# Changing a nanobody against antibiotic biosynthesis monooxygenase

The target is antibiotic biosynthesis monooxygenase from Alphaproteobacteria.

Target sequence: MPFAITVDFELAEGAREEFLKLVKANAAASVRDEPGCSRFDVLTPRGVGGGGDRVFLYEIYDDRTAFEAHLRTPHFADFDSATRPLVRRKTVVEFDVSEGGAP

Starting nanobody, numbered sequentially along the chain: EVQLVESGGGLVQPGGSLRLSCAASGFTIIGAYMAWFRQAPGKEREFVAESSVSGITNYGASVVGRFTMSRDDSKNTVYLQMNSLRAEDTAVYYCAALTIFGTSLEYAYWGQGTLVTVSS

The two are predicted to dock like this:
């Protein structure tokens, strides 16, 4: 059963540009190098009113084991260590995919 | 519910070694930041060691080179191997966890602690 992750980041002031660089590198490496990662979207809010310090991730893995393998990759380790001082708050939620969208 | 149970504390001579264990239940340590802290009498709690969710370990300056943190995912347990112990290592040692899921950047779960006494 596909395993989905959402991550909601609230960033430290002034951290947006560096954080986006790092998270985009992690996203690209995850899809490129992890056979168990089928999707890794980096989302920023649309509209006005302070959306510049928020970044949202939507990730899909083959199963929980594939997500756990992602956590052990060098690209995740680099991302995690480099972004830790850039993040004010992080919320991670796991989901089972009960109905998939069309490819 | 989440529980962390430390064991392995005791009395040891200076220069000796001791291995602490922290057994986790109610969550898997896979996907968790795990850490050891210590608190000596009359002192503030001090960071000792951390294992990130990816398994990278970091150590406090006072213990680097002497202490080694490791994990055994199959037993849902983390360890602290303490070598070349000194009198100033005497403290209650606490295991702490920050699970990757949820809304926290600070260690939320703490064990009861295990006492390590380094004395001749």
């Amino acid at each position: 059963m596909p395993f989905a992750i959402t991550v909601d980041f609230e960033l430290a002031e002034g951290a947006r540009e560096e954080f986006l660089k790092l998270v985009k590198a992690n996203a690209a490496a995850s899809v490129r190098d992890e056979p168990g990662c089928s999707r890794f979207d980096v989302l920023t809010p649309r509209g006005v009113g302070g959306g510049g310090d928020r970044v949202f991730l939507y990730e899909i893995y083959d199963d929980r084991t594939a997500f756990e393998a992602h956590l052990r990759t060098p690209h995740f380790a680099d991302f995690d260590s480099a972004t830790r001082p850039l993040v004010r708050r992080k919320t991670v939620v796991e989901f089972d995919v009960s109905e998939g969208g069309a490819p | 519910e989440v529980q962390l149970v430390e064991s392995g504390g005791g009395l040891v001579q200076p220069g000796g070694s001791l291995r602490l264990s922290c057994a986790a239940s109610g969550f898997t340590i896979i996907g968790a930041y795990m850490a050891w802290f210590r608190q000596a009498p009359g002192k503030e709690r001090e960071f000792v060691a951390e294992s990130s969710v990816s398994g990278i370990t970091n150590y406090g300056a006072s213990v680097v080179g002497r202490f080694t943190m490791s994990r055994d995912d199959s037993k849902n347990t983390v360890y602290l191997q303490m070598n070349s112990l000194r009198a100033e290592d005497t403290a209650v040692y606490y295991c702490a966890a920050l699970t990757i899921f949820g809304t926290s950047l600070e260690y939320a779960y703490w064990g009861q602690g295990t006492l390590v006494t380094v004395s001749s």

All structures and outcomes here are computed predictions, and none has been measured in an experiment.

## Design 1

What happens to predicted affinity when I56->E + F101->I + S104->E is introduced into the binder?

Result: Predicted affinity falls. The changes add negative charge to the binder's CDR2 and CDR3 loops and remove an aromatic ring from CDR3. Neither this variant nor the starting design can be placed reliably on the target, so contacts cannot explain the decline. The starting design stays.

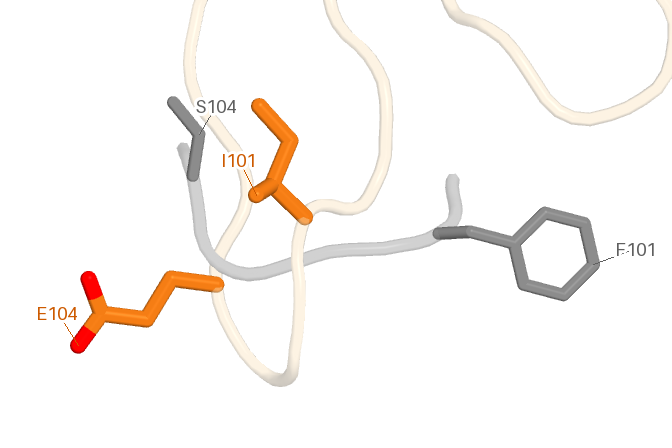
F101->I + S104->E, with old side chains gray and new ones orange; target residues, blue in close-ups, are too distant to appear here. Only one of the repeated predictions is pictured each time, with dashes for its possible hydrogen bonds; the discussion ignores those that don't recur across predictions.

## Design 2

If we swap in S52->T + S104->D, is the binder predicted to hold the target any differently?

Result: Yes, it is predicted to hold on better. The binder now has a defined position, with T52 in CDR2 grazing the target's D80 and R84, while D104 in CDR3 makes no lasting contact. Neither change can be credited alone. Both are carried forward.

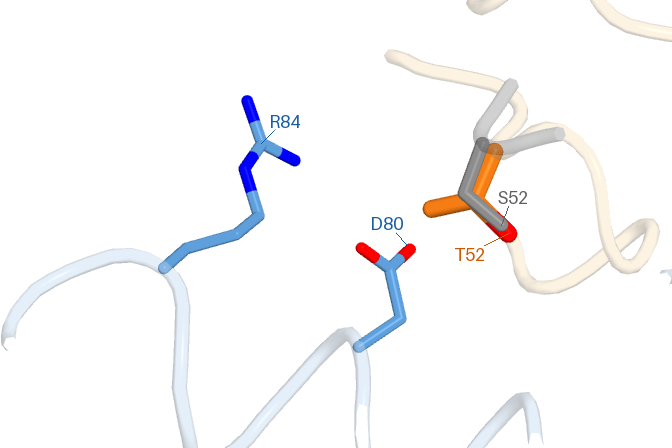
S52->T beside the target's D80 and R84.

## Design 3

What's the predicted binding outcome of I100->S + F101->V?

Result: A large reduction. In the best design so far, CDR3's I100 rests against the target's F67 and L71, and its neighbor F101 lies among the target's I5, R64, F67, V92 and E94. The variant has no dependable binding position, probably because polar serine and small valine cover this largely hydrophobic patch poorly. The pair is dropped.

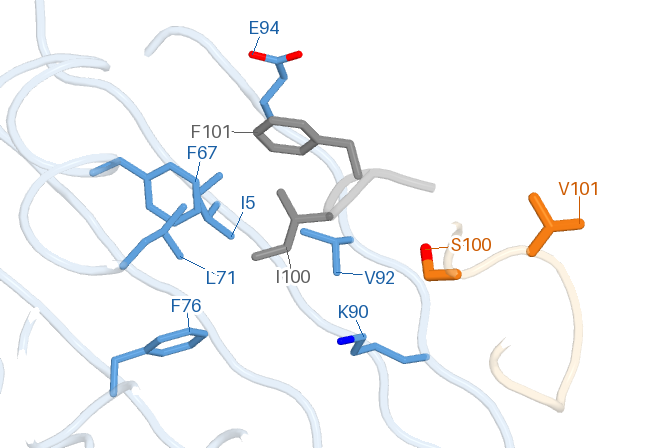
I100->S + F101->V with target residues including I5, F67, L71, V92 and E94.

## Design 4

Is predicted binding worse or better with I100->L?

Result: Much worse. Leucine is as large as isoleucine and similarly hydrophobic, yet the fit against the target's F67 and L71 gives way to an uncertain placement. Shape seems to matter here, perhaps because isoleucine branches closer to the backbone. The binder keeps I100.

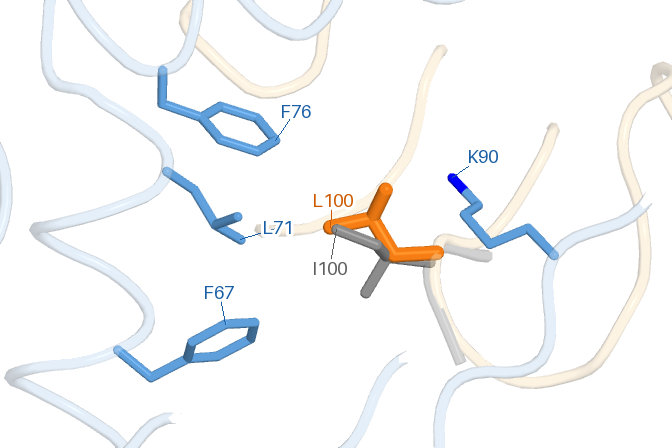
I100->L near the target's F67, L71, F76 and K90.

## Design 5

What is the expected affinity change for the I30->Q variant?

Result: A large decrease. I30 in CDR1 leans on the target's helical E68, and with glutamine the binder no longer docks convincingly. Glutamate has a nonpolar stem below its charge, which may suit isoleucine better than a flexible amide. The change is discarded.

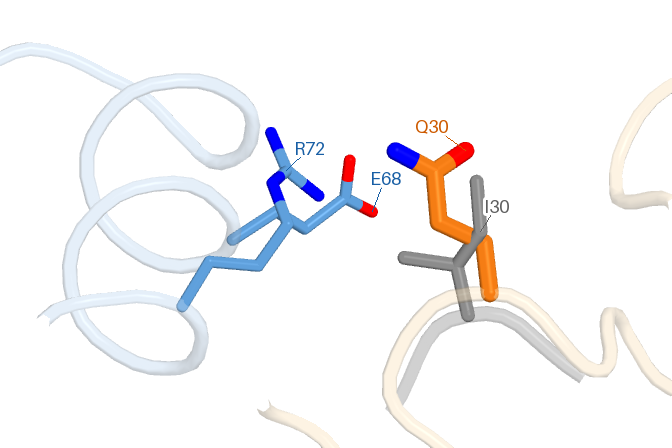
I30->Q beside the target's E68 and R72.

## Design 6

What happens to predicted affinity when G31->L is introduced?

Result: It rises sharply. The CDR1 glycine only brushes the target's L71, whereas leucine settles against R64, F67 and E68 on the target's helix. The added buried surface appears to outweigh the losses: the binder's S54 gives up its hydrogen bond to the target's L71 backbone, and the binder's F101 leaves the target's R64. This becomes the best design so far.

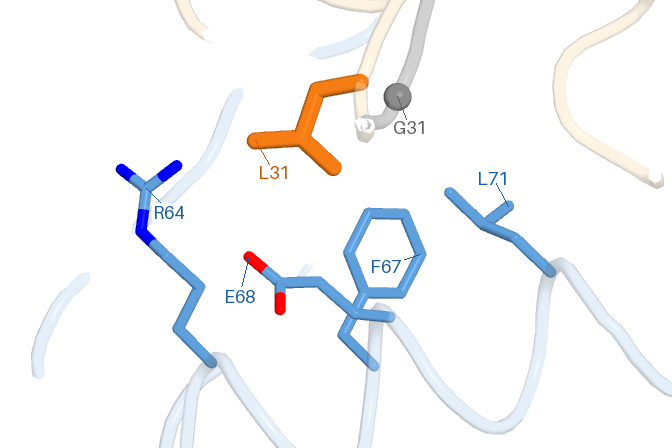
G31->L among the target's R64, F67, E68 and L71.

## Design 7

With Y33->F + T52->Y + T103->G swapped in, does the modelled binder hold on any differently?

Result: Yes, its predicted hold is far weaker, and its position becomes unclear. Phenylalanine lacks the hydroxyl with which CDR1's Y33 hydrogen-bonds to the target's D80. Tyrosine at 52 adds bulk near the target's D80 and R84, and glycine at 103 removes the side chain that meets the target's T91. Any of these could be responsible, and none is kept.

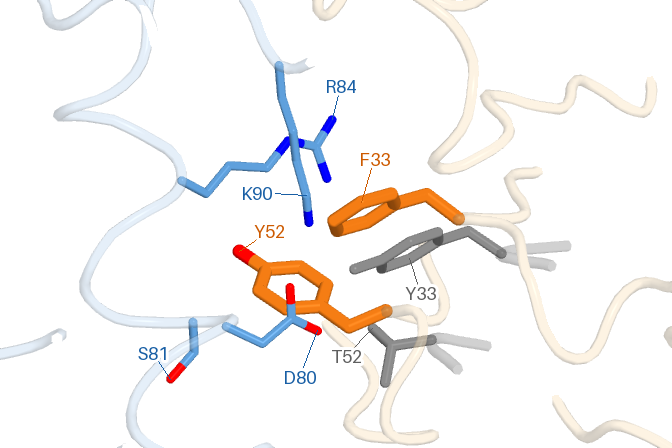
Y33->F + T52->Y with the target's D80, S81, R84 and K90.

## Design 8

What's the computed binding outcome of T103->P?

Result: A large reduction. Both threonine and proline at this CDR3 position sit against the target's strand residue T91, so the contacts do not explain it. Proline restricts the backbone and lacks an amide hydrogen, which may be awkward beside a strand. The binder retains T103.

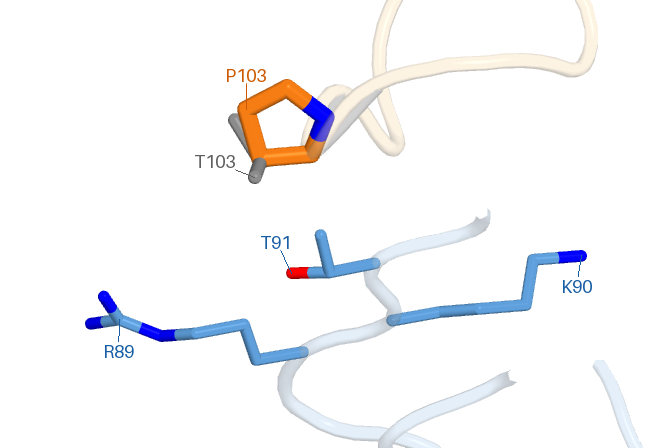
T103->P alongside the target's R89, K90 and T91.

## Design 9

Is binding predicted to be worse or better with G102->V?

Result: Much worse. The CDR3 glycine forms a backbone hydrogen bond with the target's V92, while valine loses it and merely skims the target's K90. The binder's T103 gains contact with the target's R89 and a backbone bond to K90, and its I100 shifts from the target's L71 to F67. The binder's L31 also loses the target's F67 and E68. This rearrangement apparently costs more than it returns, and valine is not kept.

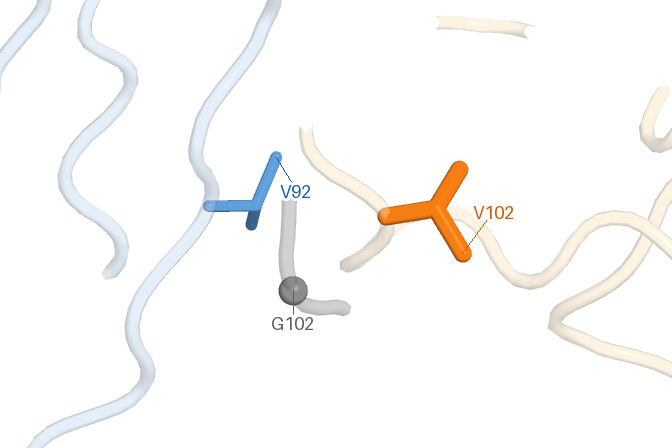
G102->V next to the target's V92.

## Design 10

What affinity change is expected for T28->S + T103->P?

Result: A large decrease. Binder position 28 in CDR1 has no persistent contact either way. P103 only grazes the target's K90 and T91, and the binder's L31 loses the target's E68. Proline alone is similarly costly in design 8, so it could account for the drop. Both changes are set aside.

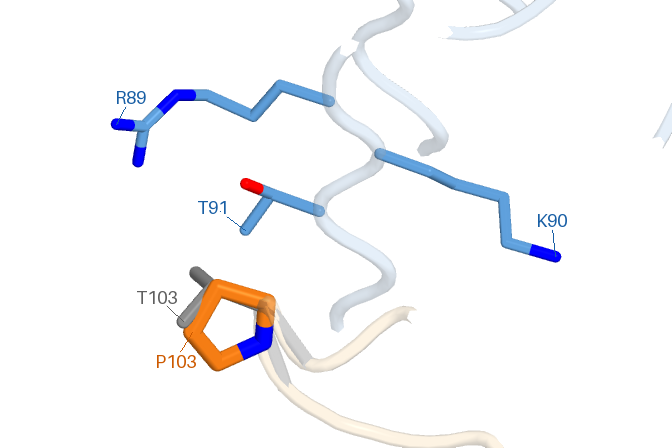
T103->P with the target's R89, K90 and T91.

## Design 11

What happens to computed affinity when I30->V + Y33->P + I100->G is introduced?

Result: It falls steeply, and no reliable complex emerges. Each replaced binder residue touches the target: I30 at E68, Y33 at D80 and R84, and I100 at L71. Shrinking them probably strips away packing along with the tyrosine's hydrogen bond, though their effects cannot be separated. None is carried forward.

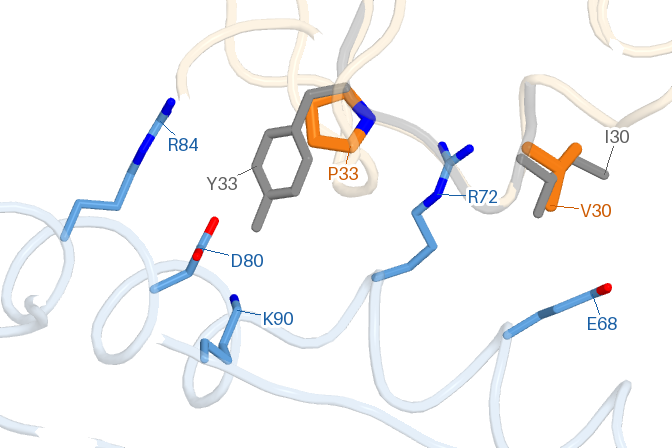
I30->V + Y33->P near the target's E68, R72, D80, R84 and K90.

## Design 12

If we swap in I30->M + T103->N + L105->A, does the predicted hold differ?

Result: Yes, it is much weaker. L105 in CDR3 lies across the target's V87, R88, R89 and K90, whereas alanine hardly reaches R89. The binder's M30 only brushes the target's E68 and R72, although N103 keeps the target's T91 and I100 gains its F67. Lost packing at 105 and 30 is a plausible cause. The set is dropped.

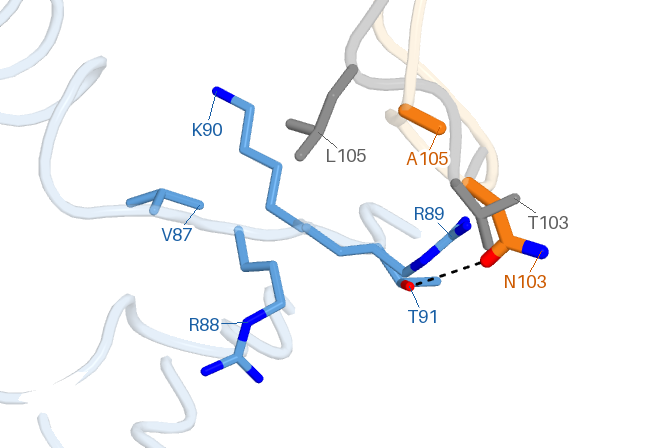
T103->N + L105->A along the target's V87 through T91.

## Design 13

What's the predicted binding outcome of G102->F?

Result: A large reduction. With glycine, the binder's backbone bonds to the target's V92; with phenylalanine, the binder finds no settled position. The ring may be too bulky for such a close approach to the strand. The change is discarded.

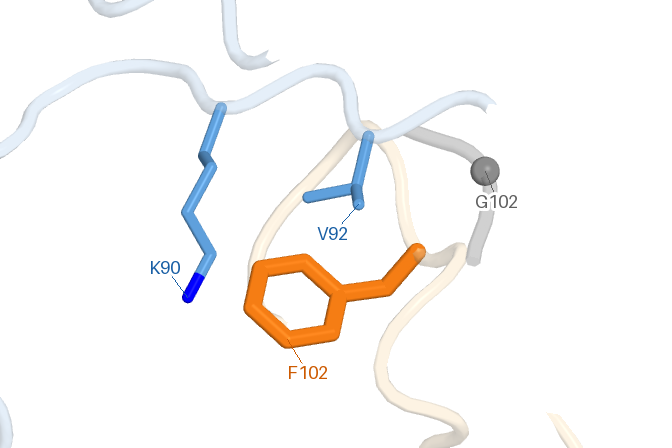
G102->F beside the target's K90 and V92.

## Design 14

Is modelled binding worse or better with L31->R + S54->R + G102->T?

Result: Much worse, with no trustworthy placement. Arginine at 31 could bring positive charge against the target's R64, arginine at 54 could crowd the target's A77, and threonine may disturb the backbone bond to the target's V92. The cause is not isolated, and the best design so far stands.

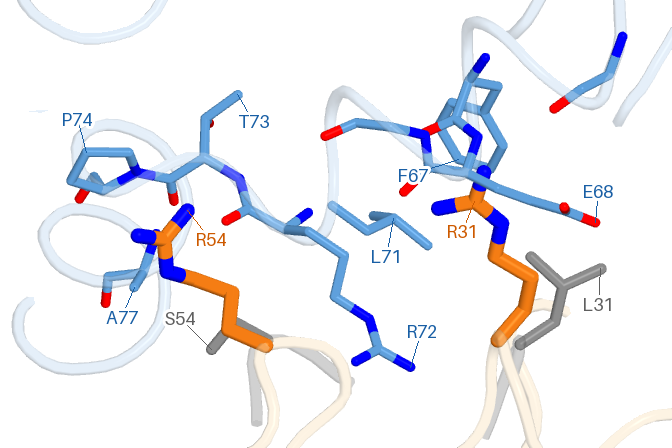
L31->R + S54->R with target residues including R64, F67, E68, R72 and A77.

## Design 15

What is the expected affinity change for G55->V + T103->P?

Result: A decrease. P103 touches the target's K90 and T91 only lightly. In CDR2, however, V55 reaches the target's R72, where glycine has no stable contact, and the binder's S54 regains its bond to the target's L71 backbone. The loss is milder than with proline alone, suggesting that valine helps. The pair is not kept.

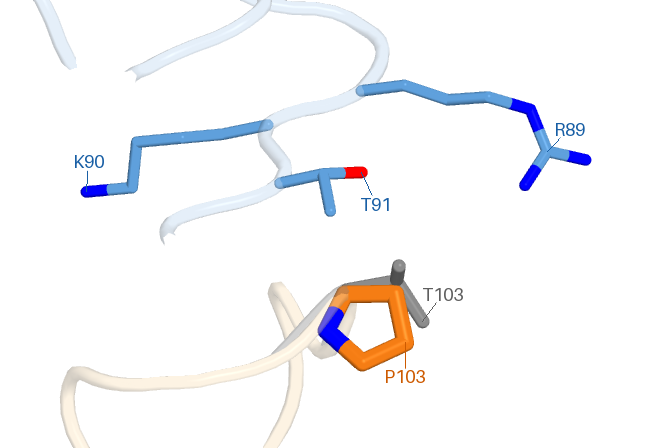
T103->P near the target's R89, K90 and T91.

## Design 16

What happens to predicted affinity when I56->K is introduced?

Result: It holds about steady. This CDR2 isoleucine scarcely meets the target's A77, while lysine rests on it and hydrogen-bonds to the target's S81. The cost of ordering and partly dehydrating a lysine may cancel that gain. The binder keeps I56.

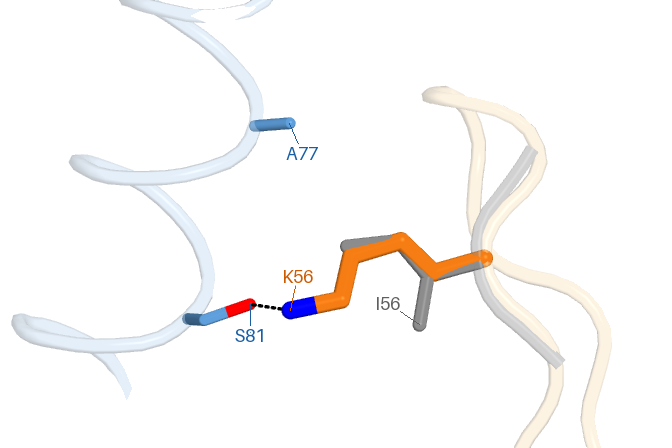
I56->K beside the target's A77 and S81.

## Design 17

With S54->G + D104->R swapped in, is the binder expected to hold on any differently?

Result: Yes, it is expected to lose much of its hold. Serine's fit against the target's A77 becomes glancing contact with L71, F76 and A77. Binder position 104 still skims the target's K90, but now carries the same charge. The binder's I100 trades the target's L71 for F67, and its T103 gains contact with the target's R89 and a hydrogen bond to T91. Either change could drive the loss, and both are dropped.

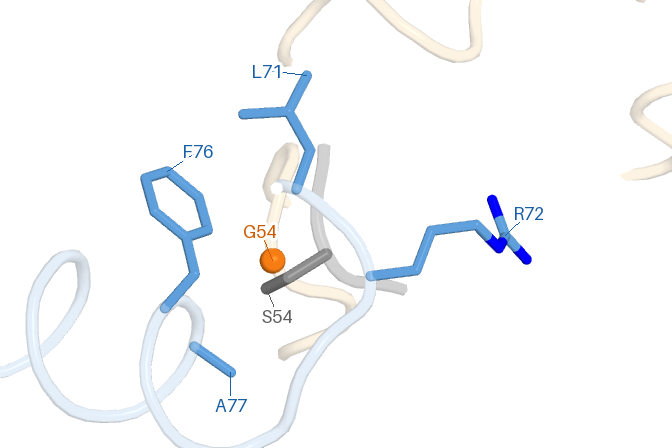
S54->G among the target's L71, R72, F76 and A77.

## Design 18

What's the modelled binding outcome of Y33->L?

Result: A large reduction. Tyrosine lies against the target's D80 and R84 and hydrogen-bonds to D80. Leucine offers neither a flat ring nor a hydroxyl, which probably explains why the binder's position becomes uncertain. Y33 stays.

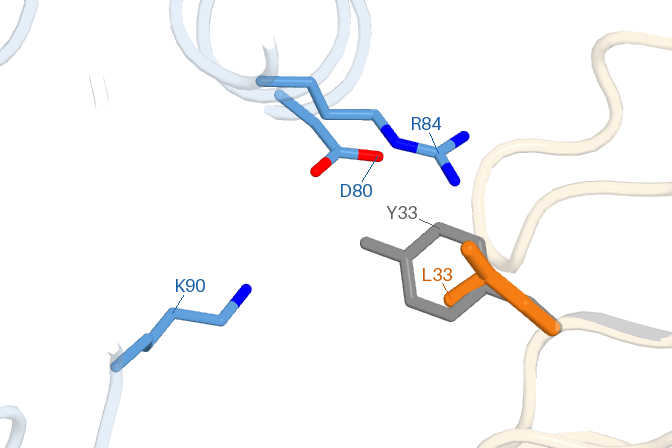
Y33->L near the target's D80, R84 and K90.

## Design 19

Is predicted binding worse or better with G55->V + N58->K + G102->N?

Result: Better, and all three changes are kept. The binder's V55 again meets the target's R72, and its S54 bonds to the target's L71 backbone. K58 in CDR2 replaces a residue with no steady contact and sits near the target's R84, a pairing of like charges that offers no obvious benefit.

N102 gives up the backbone bond to the target's V92 and just grazes K90, whose backbone now bonds to the binder's T103. The binder's I100 moves from the target's L71 to F67, while its L31 and F101 lose the target's E68 and I5, respectively. Much of this also happens in design 9, so the shift alone does not explain the gain. Design 15 points to V55 as a contributor, but no change is isolated here.

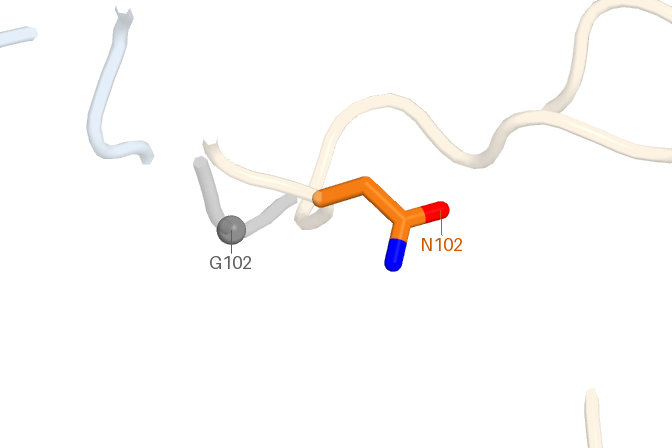
G102->N, with no target residue close enough to be drawn.

## The best design overall

Design 19 is the best overall, with a confidently modelled interface and far better predicted binding than the start. It carries G31->L + S52->T + G55->V + N58->K + G102->N + S104->D.

Final sequence: EVQLVESGGGLVQPGGSLRLSCAASGFTIILAYMAWFRQAPGKEREFVAESTVSVITKYGASVVGRFTMSRDDSKNTVYLQMNSLRAEDTAVYYCAALTIFNTDLEYAYWGQGTLVTVSS

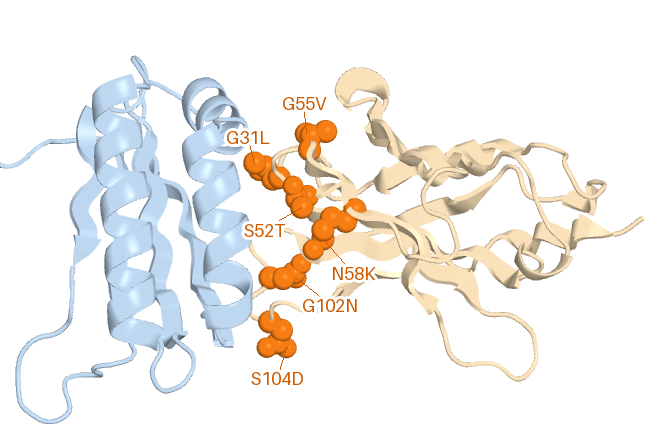
The final complex, with the target pale blue, the binder pale orange and the side chains that differ from the start as orange spheres.

## What does this target want from a binder?

Along the target's helical surface from R64 to R72, the predictions favor branched hydrophobic side chains: isoleucine at binder positions 30 and 100, leucine at 31 and probably valine at 55. Leucine at 31 gives the clearest single gain, though its contacts later shift. Nearby, the binder's V53 covers the target's L71 and F76, and a small serine at 54 fits against the target's A77.

The target's charged residues take polar partners in the model. Tyrosine at binder position 33 bonds to the target's D80, while the binder's E50 and framework D73 form salt bridges with the target's R84 and R72, although neither acid is varied. Along the target's V87 to E94 stretch, the predictions favor a CDR3 with phenylalanine at 101, threonine at 103, leucine at 105 and a backbone hydrogen bond to the strand. The evidence for 101 and 105 comes only from combined changes.

The predictions disfavor shrinking these hydrophobic anchors, as well as glutamine at 30, leucine at 33 or 100, and proline at 103. Position 102 needs care: valine or phenylalanine alone sharply lowers predicted binding, and asparagine is supported only together with valine at 55 and lysine at 58.